# Replacements in a nanobody against an AsnC family regulator

The target was an AsnC family transcriptional regulator from Alphaproteobacteria.

Target sequence: MQTFFVEIKCRLGRTYSVASALADREIASEIYSTAGHYDVLAKFHVDDDVDIGHFVAAQVQTIPDIQDTRTIITFKAF

Starting nanobody binder, numbered sequentially rather than by an antibody scheme: AVQLQASGGGFVQPGGSLRLSCAASGFDFEFYSMGWFRQAPGKEREFVSYISASSHKTYYEDSVKGRFTISRDNSKNTVYLQMNSLRAEDTATYYCAALLNRLDLKNGPRYWGQGTQVTVSS

The predicted pose of the binder on its target:
């Protein structure tokens, strides 16, 4: 099982719409609004043989009103 | 809308074979692991088999190992369960389910199909 995070930058005024659309897809284990450069932080768990880059492109970046994403690959949970 | 359409159930004698199919729509099938579960009357739903998104890993409940084979065809958005050497205790409603990862086996699959009935009786 692979665990990773995606930080999402949304168009002005669209953060809750983007977060709601992500939640409706039921693909993230946790979704947070954040302060700073990005607006949303989401946590994902996918099977070991899933291509993370392809998953993010197909399942996250297709949501309307996203300006930018940053994928944070993790190696180990403590 | 997400749909998981299970089919291929039926009435079969002990020692016989059936092949179940589950056609998926409304989500990106290639990113999901797939599972089969079954529920006999008066019993809790139980895990039968699991196949990973790219088919690299399969898992089976101990009582079906060597008799059942899970497979998938991502080009057809379909998962299969080949059931051989069927026994009376295999009688149940069989459900397909979509999972993002193995934690969904314990916490509950993301999507459930409607069941298909398998009856094994002499």

All structures and binding effects described here were predicted by computation, not measured.

## Round 1: H to S at position 56

This mutant was classified as affinity-enhancing in the prediction. In the binder's CDR2 loop, H56 had only grazed target D49, whereas S56 hydrogen-bonded to it, perhaps because a small hydroxyl fitted better beside the carboxylate. Binder S54 shifted a hydrogen bond from the backbone of D49 to its side chain, and binder R110 gained one to the backbone of target E26. This became the running best.

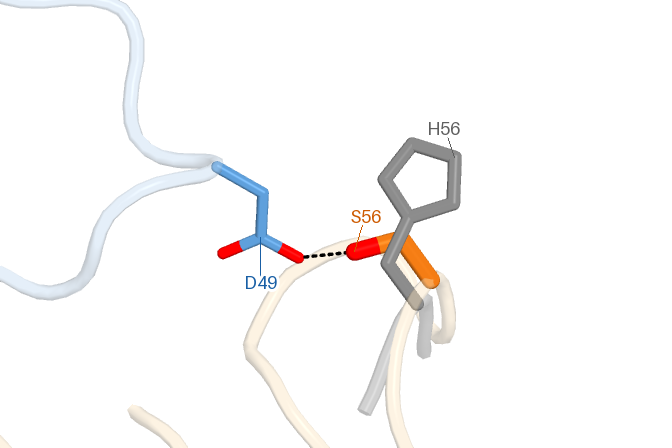
H to S at position 56 beside target D49, with the old side chain gray, the new one orange and the target blue. The close-ups each come from a single predicted structure, whose polar contacts are dashed; the text goes by what most predictions agree on, which may be fewer bonds.

## Round 2: R to K at position 102

The K102 mutant was expected to bind about as well as the running best. In CDR3, R102 had lightly brushed target M1, D47 and D48, and lysine made no lasting contact. With the charge preserved, there was apparently little to lose. The replacement was not kept.

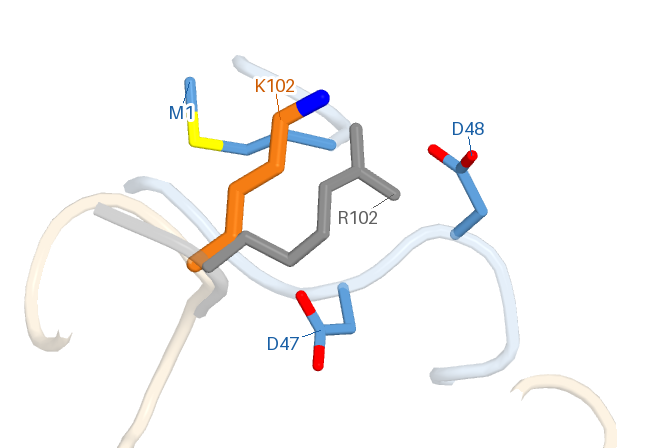
R to K at position 102, with target M1, D47 and D48.

## Round 3: S to Y at position 33

When this CDR1 replacement was modeled, the complex was greatly destabilized. Binder S33 had hydrogen-bonded to target D47, and the mutant could not be placed reliably. The aromatic ring may have been too large for that space.

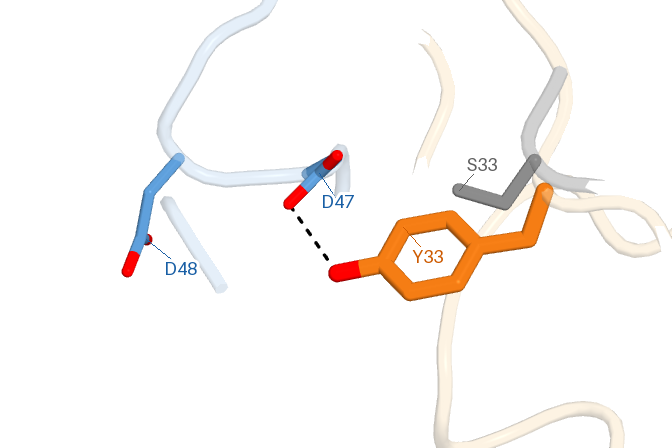
S to Y at position 33, with target D47 and D48.

## Round 4: F to Y at position 31, Y to G at 32, N to Y at 101

This set was predicted to underperform the running best by far, with no dependable binding geometry. Binder F31 had rested against target H54, F55, A58 and Q59, while binder Y32 had skimmed target I27. Binder N101 had fitted against target M1, H45 and V46 and hydrogen-bonded to the H45 backbone. No single replacement could be blamed.

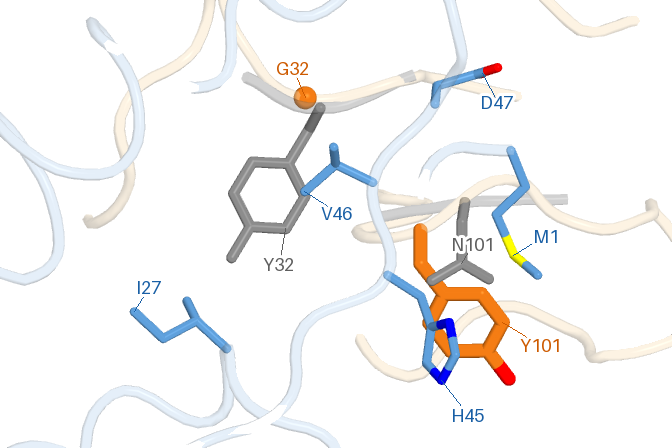
N to Y at position 101 and Y to G at 32, laid onto the earlier pose, with target M1, I27, H45, V46 and D47.

## Round 5: R to Y at position 110

Introducing tyrosine here brought a steep decline in predicted binding. R110 in CDR3 had hydrogen-bonded to the backbone of target E26, and the mutant's placement was uncertain. A rigid ring probably could not reproduce arginine's flexible reach.

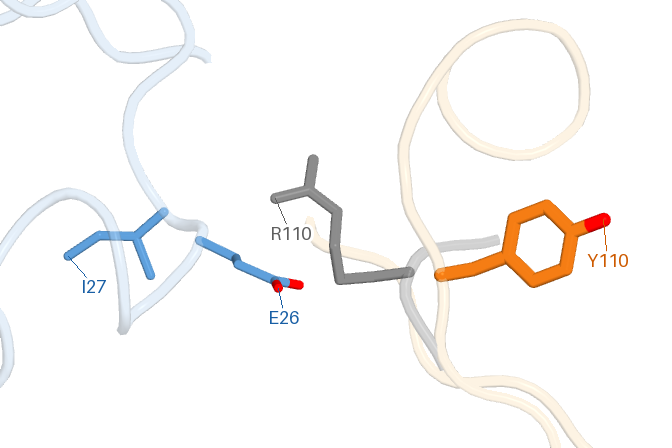
R to Y at position 110, with target E26 and I27.

## Round 6: S to H at position 33, S to H at 54, R to H at 102

The computed classification was strongly affinity-reducing, and no trustworthy complex emerged. Binder S33 and S54 had hydrogen-bonded to target D47 and D49, respectively, while binder R102 had been peripheral. The rings may have crowded this acidic loop, but their effects could not be separated.

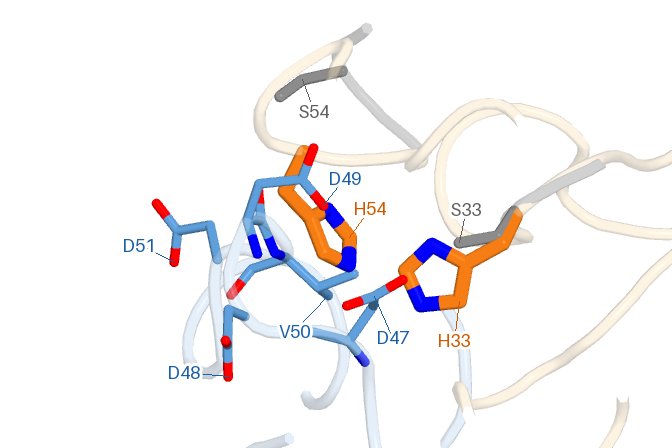
S to H at positions 54 and 33, laid onto the earlier pose, with target D47, D48, D49, V50 and D51.

## Round 7: Y to N at position 32

The N32 mutant was expected to bind far less avidly than the running best, and its orientation was unresolved. Y32 in CDR1 had made only glancing contact with target I27, so the contacts did not explain the loss.

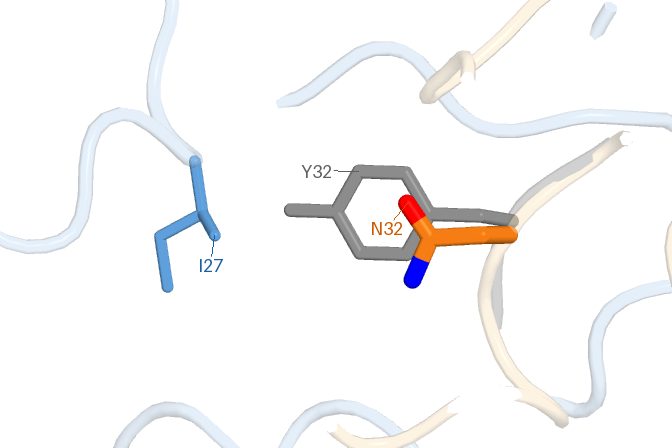
Y to N at position 32, with target I27.

## Round 8: A to R at position 53

Modeling arginine here severely destabilized the complex, leaving no convincing arrangement. A53 in CDR2 had just reached target D49 and V50. A positive charge might have suited the acidic loop, but there was plausibly no room for so long a side chain.

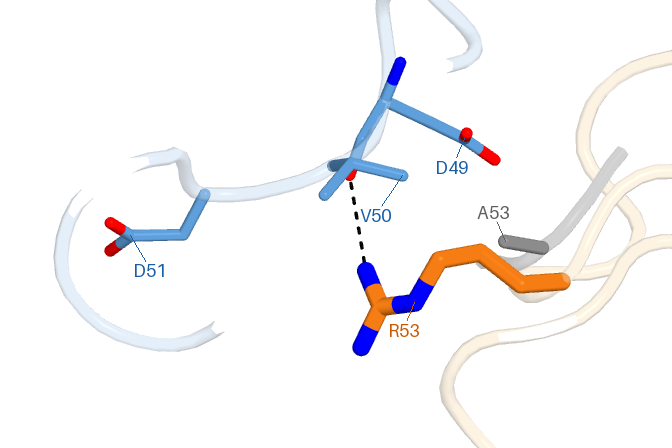
A to R at position 53, with target D49, V50 and D51.

## Round 9: F to N at position 31

In predicted standing, this mutant fell far below the running best and had no clear binding mode. Binder F31 had covered the helical target residues H54, F55, A58 and Q59. Small, polar asparagine presumably could not supply that broad hydrophobic contact.

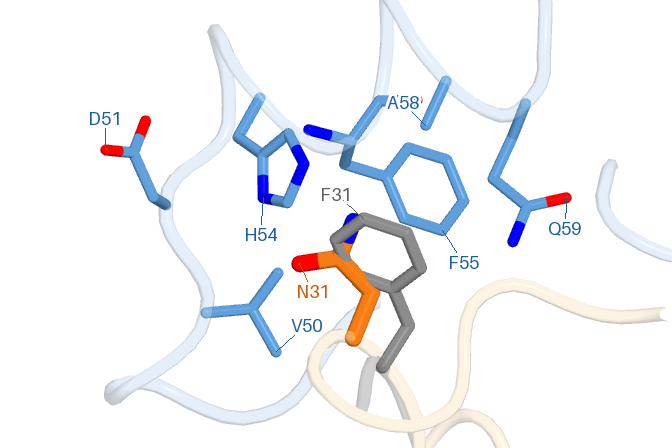
F to N at position 31, with target V50, D51, H54, F55, A58 and Q59.

## Round 10: F to Y at position 31, L to P at 100, R to K at 110

These replacements produced a sharp drop in predicted binding and an unreliable placement. Binder F31 had lain against the target helix, and binder R110 had bonded to the target E26 backbone. Binder L100 had contacted target I27 and formed a backbone hydrogen bond with target D47. Proline restricts the backbone and lacks an amide hydrogen, which made it a plausible but unproven cause.

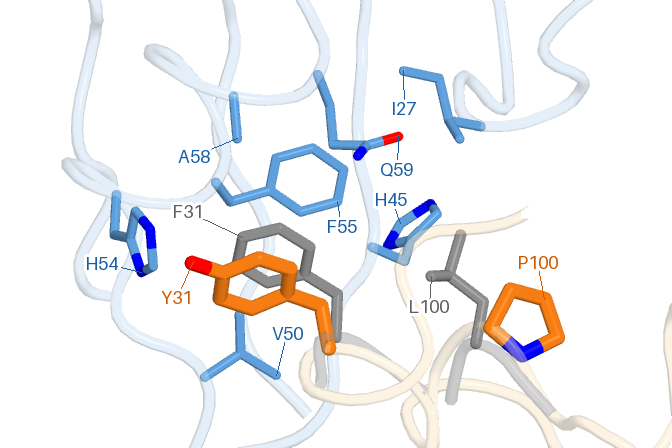
F to Y at position 31 and L to P at 100, laid onto the earlier pose, with target I27, H45, V50, H54, F55, A58 and Q59.

## Round 11: S to L at position 33, S to Y at 54, N to W at 101

The prediction classed this mutant as strongly affinity-reducing, without a credible docked structure. The original side chains had hydrogen-bonded to target D47, D49 and the H45 backbone, respectively. Added bulk or lost bonds at any of these sites could have been responsible.

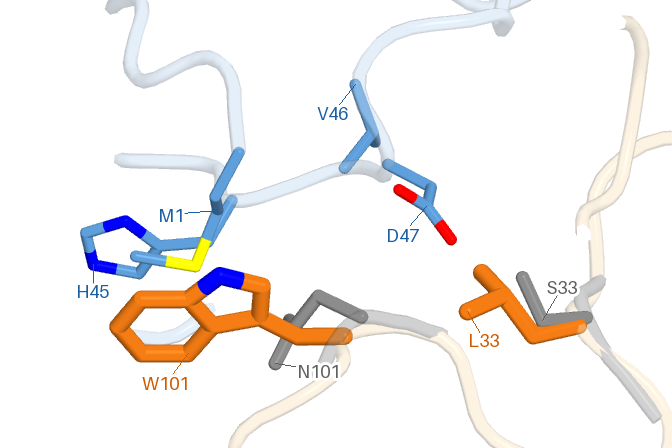
N to W at position 101 and S to L at 33, laid onto the earlier pose, with target M1, H45, V46 and D47.

## Round 12: S to Q at position 54

The Q54 mutant was expected to bind more avidly than the running best. Glutamine gave up serine's side-chain hydrogen bond to target D49 but retained the backbone bond and packing. Binder S55 and S56 gained backbone hydrogen bonds to D49, and S56 also settled against it, suggesting that CDR2 cradled the carboxylate more closely. Q54 was carried forward with S56.

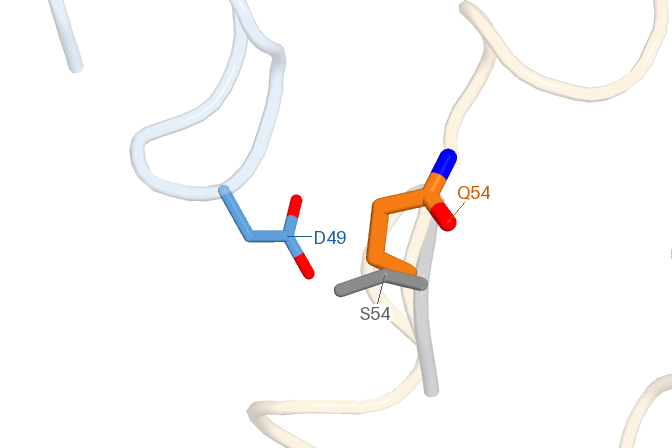
S to Q at position 54, with target D49.

## Round 13: S to I at position 52

When isoleucine was modeled here, the complex was heavily destabilized and its geometry became uncertain. Binder S52 had hydrogen-bonded to target D49. Isoleucine removed the hydroxyl and probably pushed a branched hydrocarbon into the polar cradle.

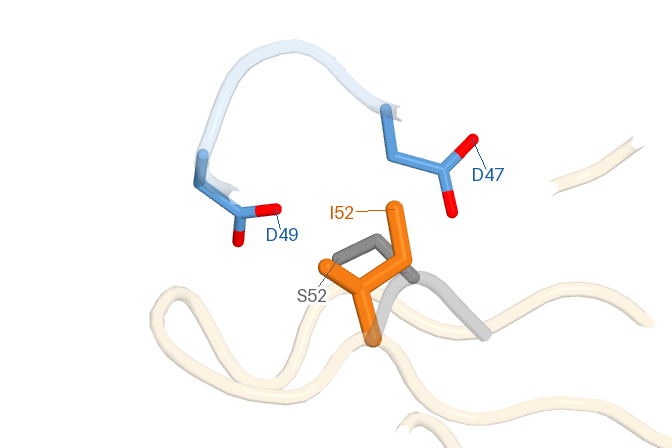
S to I at position 52, with target D47 and D49.

## Round 14: S to G at position 55, L to A at 99, R to K at 102

This set outperformed the running best in the prediction. Binder G55 preserved the backbone bond to target D49, and position 99 had no persistent target contact before or after. Where R102 had grazed target M1 and D48, K102 bonded through its backbone to target D47, as binder A53 now did too. Binder R110 gained packing and a salt bridge with target E26.

K102 alone had been neutral in an earlier background, and the other replacements were not isolated, so the credit belonged to the set. All three were kept.

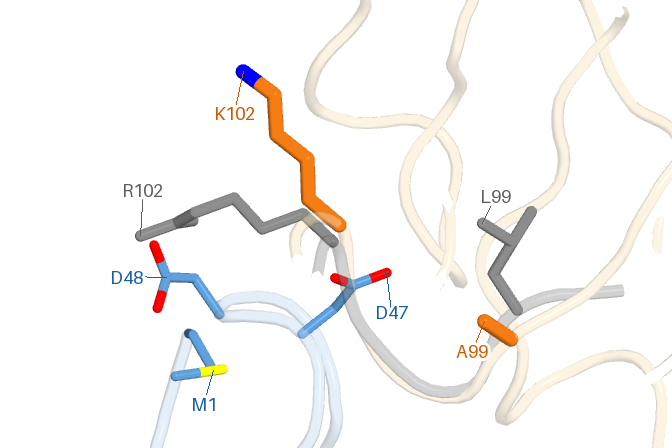
R to K at position 102 and L to A at 99, with target M1, D47 and D48.

## Round 15: F to G at position 31

Introducing glycine gave a large decline in computed binding and no well-defined complex. It removed the binder ring that had met target H54, F55, A58 and Q59. As with asparagine, the likely cause was lost packing against the helix.

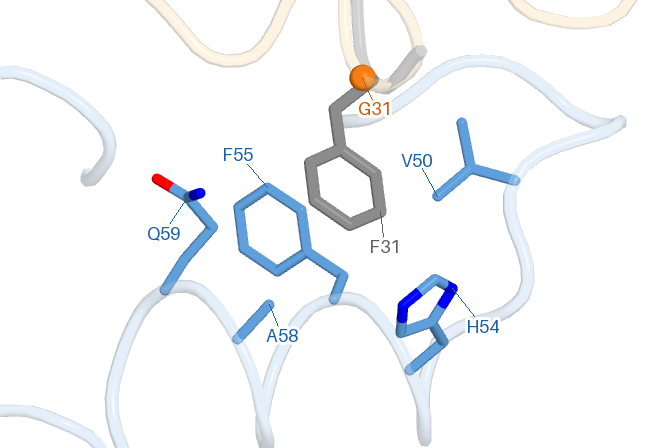
F to G at position 31, laid onto the earlier pose, with target V50, H54, F55, A58 and Q59.

## Round 16: G to N at position 55

This mutant's predicted classification was strongly affinity-reducing. Binder G55 had bonded through its backbone to target D49, but N55 held no stable contact. The hydrogen bonds from binder Y50 to target D47 and binder A53 to target D49 also disappeared, as did the salt bridge from binder K57 to target D48. Since serine and glycine had both fitted, the turn seemed to need a very small residue.

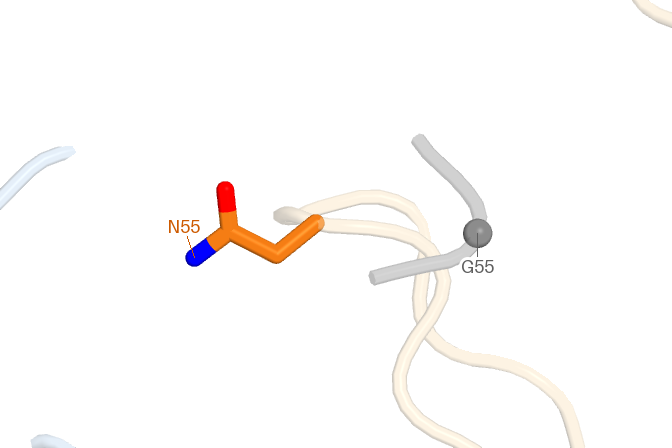
G to N at position 55, with the old binder laid onto the new pose and no target residue near enough to draw.

## Round 17: S to G at position 56, L to W at 100, N to V at 101

This mutant was expected to bind much less avidly than the running best and could not be positioned with confidence. Glycine removed the hydroxyl that had bonded to target D49, tryptophan added bulk where leucine had met target I27, and valine's side chain could not bond to the target H45 backbone. Any of these might have contributed.

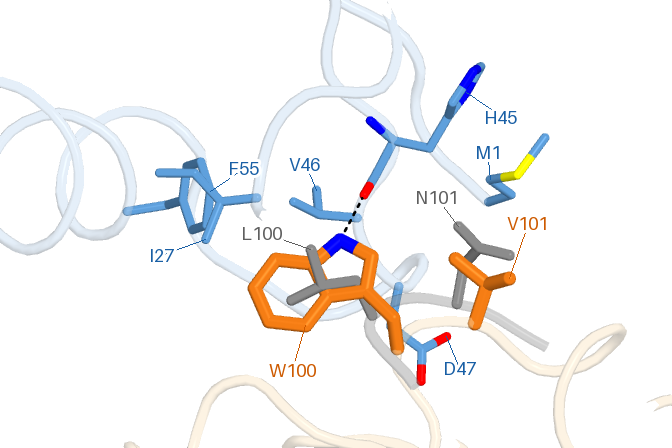
L to W at position 100 and N to V at 101, with target M1, I27, H45, V46, D47 and F55.

## Round 18: L to W at position 100

When tryptophan was modeled alone, the complex was greatly destabilized. Binder W100 retained leucine's contacts with target I27 and D47, and added packing against target F55 and a hydrogen bond to the target E26 backbone. Binder R110 also gained a bond to the target R25 backbone. However, binder N101 lost its packing against target H45 and V46, and binder K102 lost its bond to D47. The large ring apparently gained contacts at its neighbors' expense.

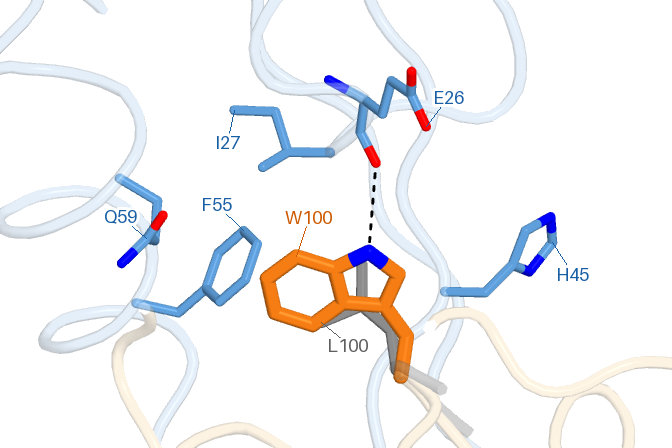
L to W at position 100, with target E26, I27, H45, F55 and Q59.

## Round 19: S to R at position 33

This replacement underperformed the running best by a wide predicted margin. Binder S33 by then only brushed target D47, whereas R33 pressed against it and formed a salt bridge. Binder Y50, L100 and K102 all lost their hydrogen bonds to D47, suggesting that the charge pair displaced a more valuable network.

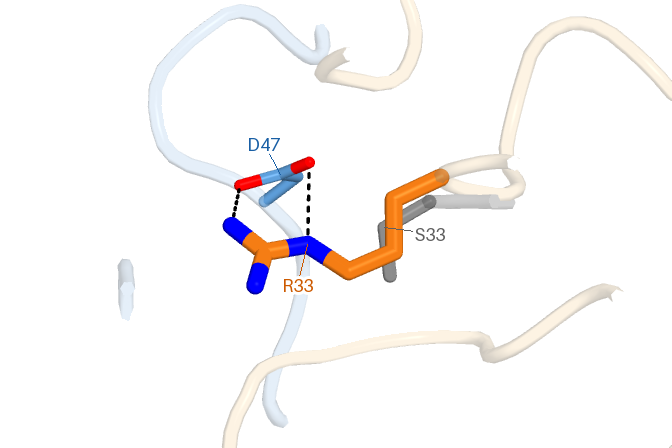
S to R at position 33, with target D47.

## What this target wants from a binder

The best design came from round 14 and was predicted to bind far better than the start. It carried Q54, G55, S56, A99 and K102.

Final sequence: AVQLQASGGGFVQPGGSLRLSCAASGFDFEFYSMGWFRQAPGKEREFVSYISAQGSKTYYEDSVKGRFTISRDNSKNTVYLQMNSLRAEDTATYYCAAALNKLDLKNGPRYWGQGTQVTVSS

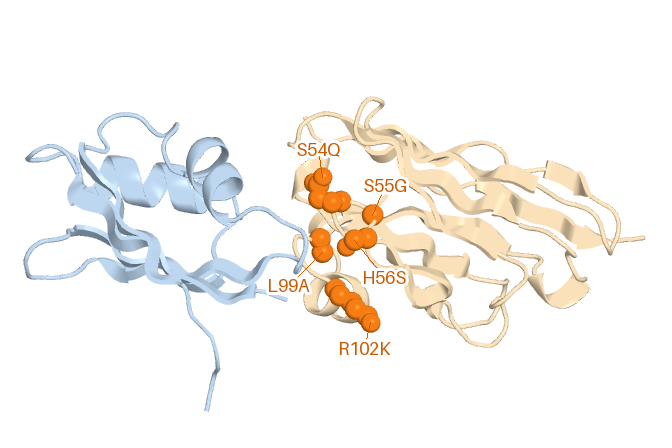
The whole final complex, with the target pale blue, the binder pale orange and the side chains that differ from the start as orange spheres.

The predictions favored surrounding the target's acidic D47 to D49 loop with hydrogen bonds, many from the binder's backbone. On the binder, this meant serines at 52 and 56 and small residues at 33, 53 and 55, with room for glutamine at 54. Binder Y50 bonded to target D47 and binder K57 paired with target D48, though neither was varied.

Elsewhere on the binder, the predictions favored phenylalanine at 31 against the target helix, leucine at 100 against target I27, and arginine at 110 beside target E26. Binder Y32 mattered despite its slight contact. Binder N101 met target M1, H45 and V46, but was only ever replaced in combination.

The models disfavored stripping the rings from binder positions 31 and 32, enlarging 33, 52, 53, 55 or 100, and adding arginine at 33 or 53 despite the nearby acids. New contacts did not improve predicted binding when they came at the cost of the network around target D47.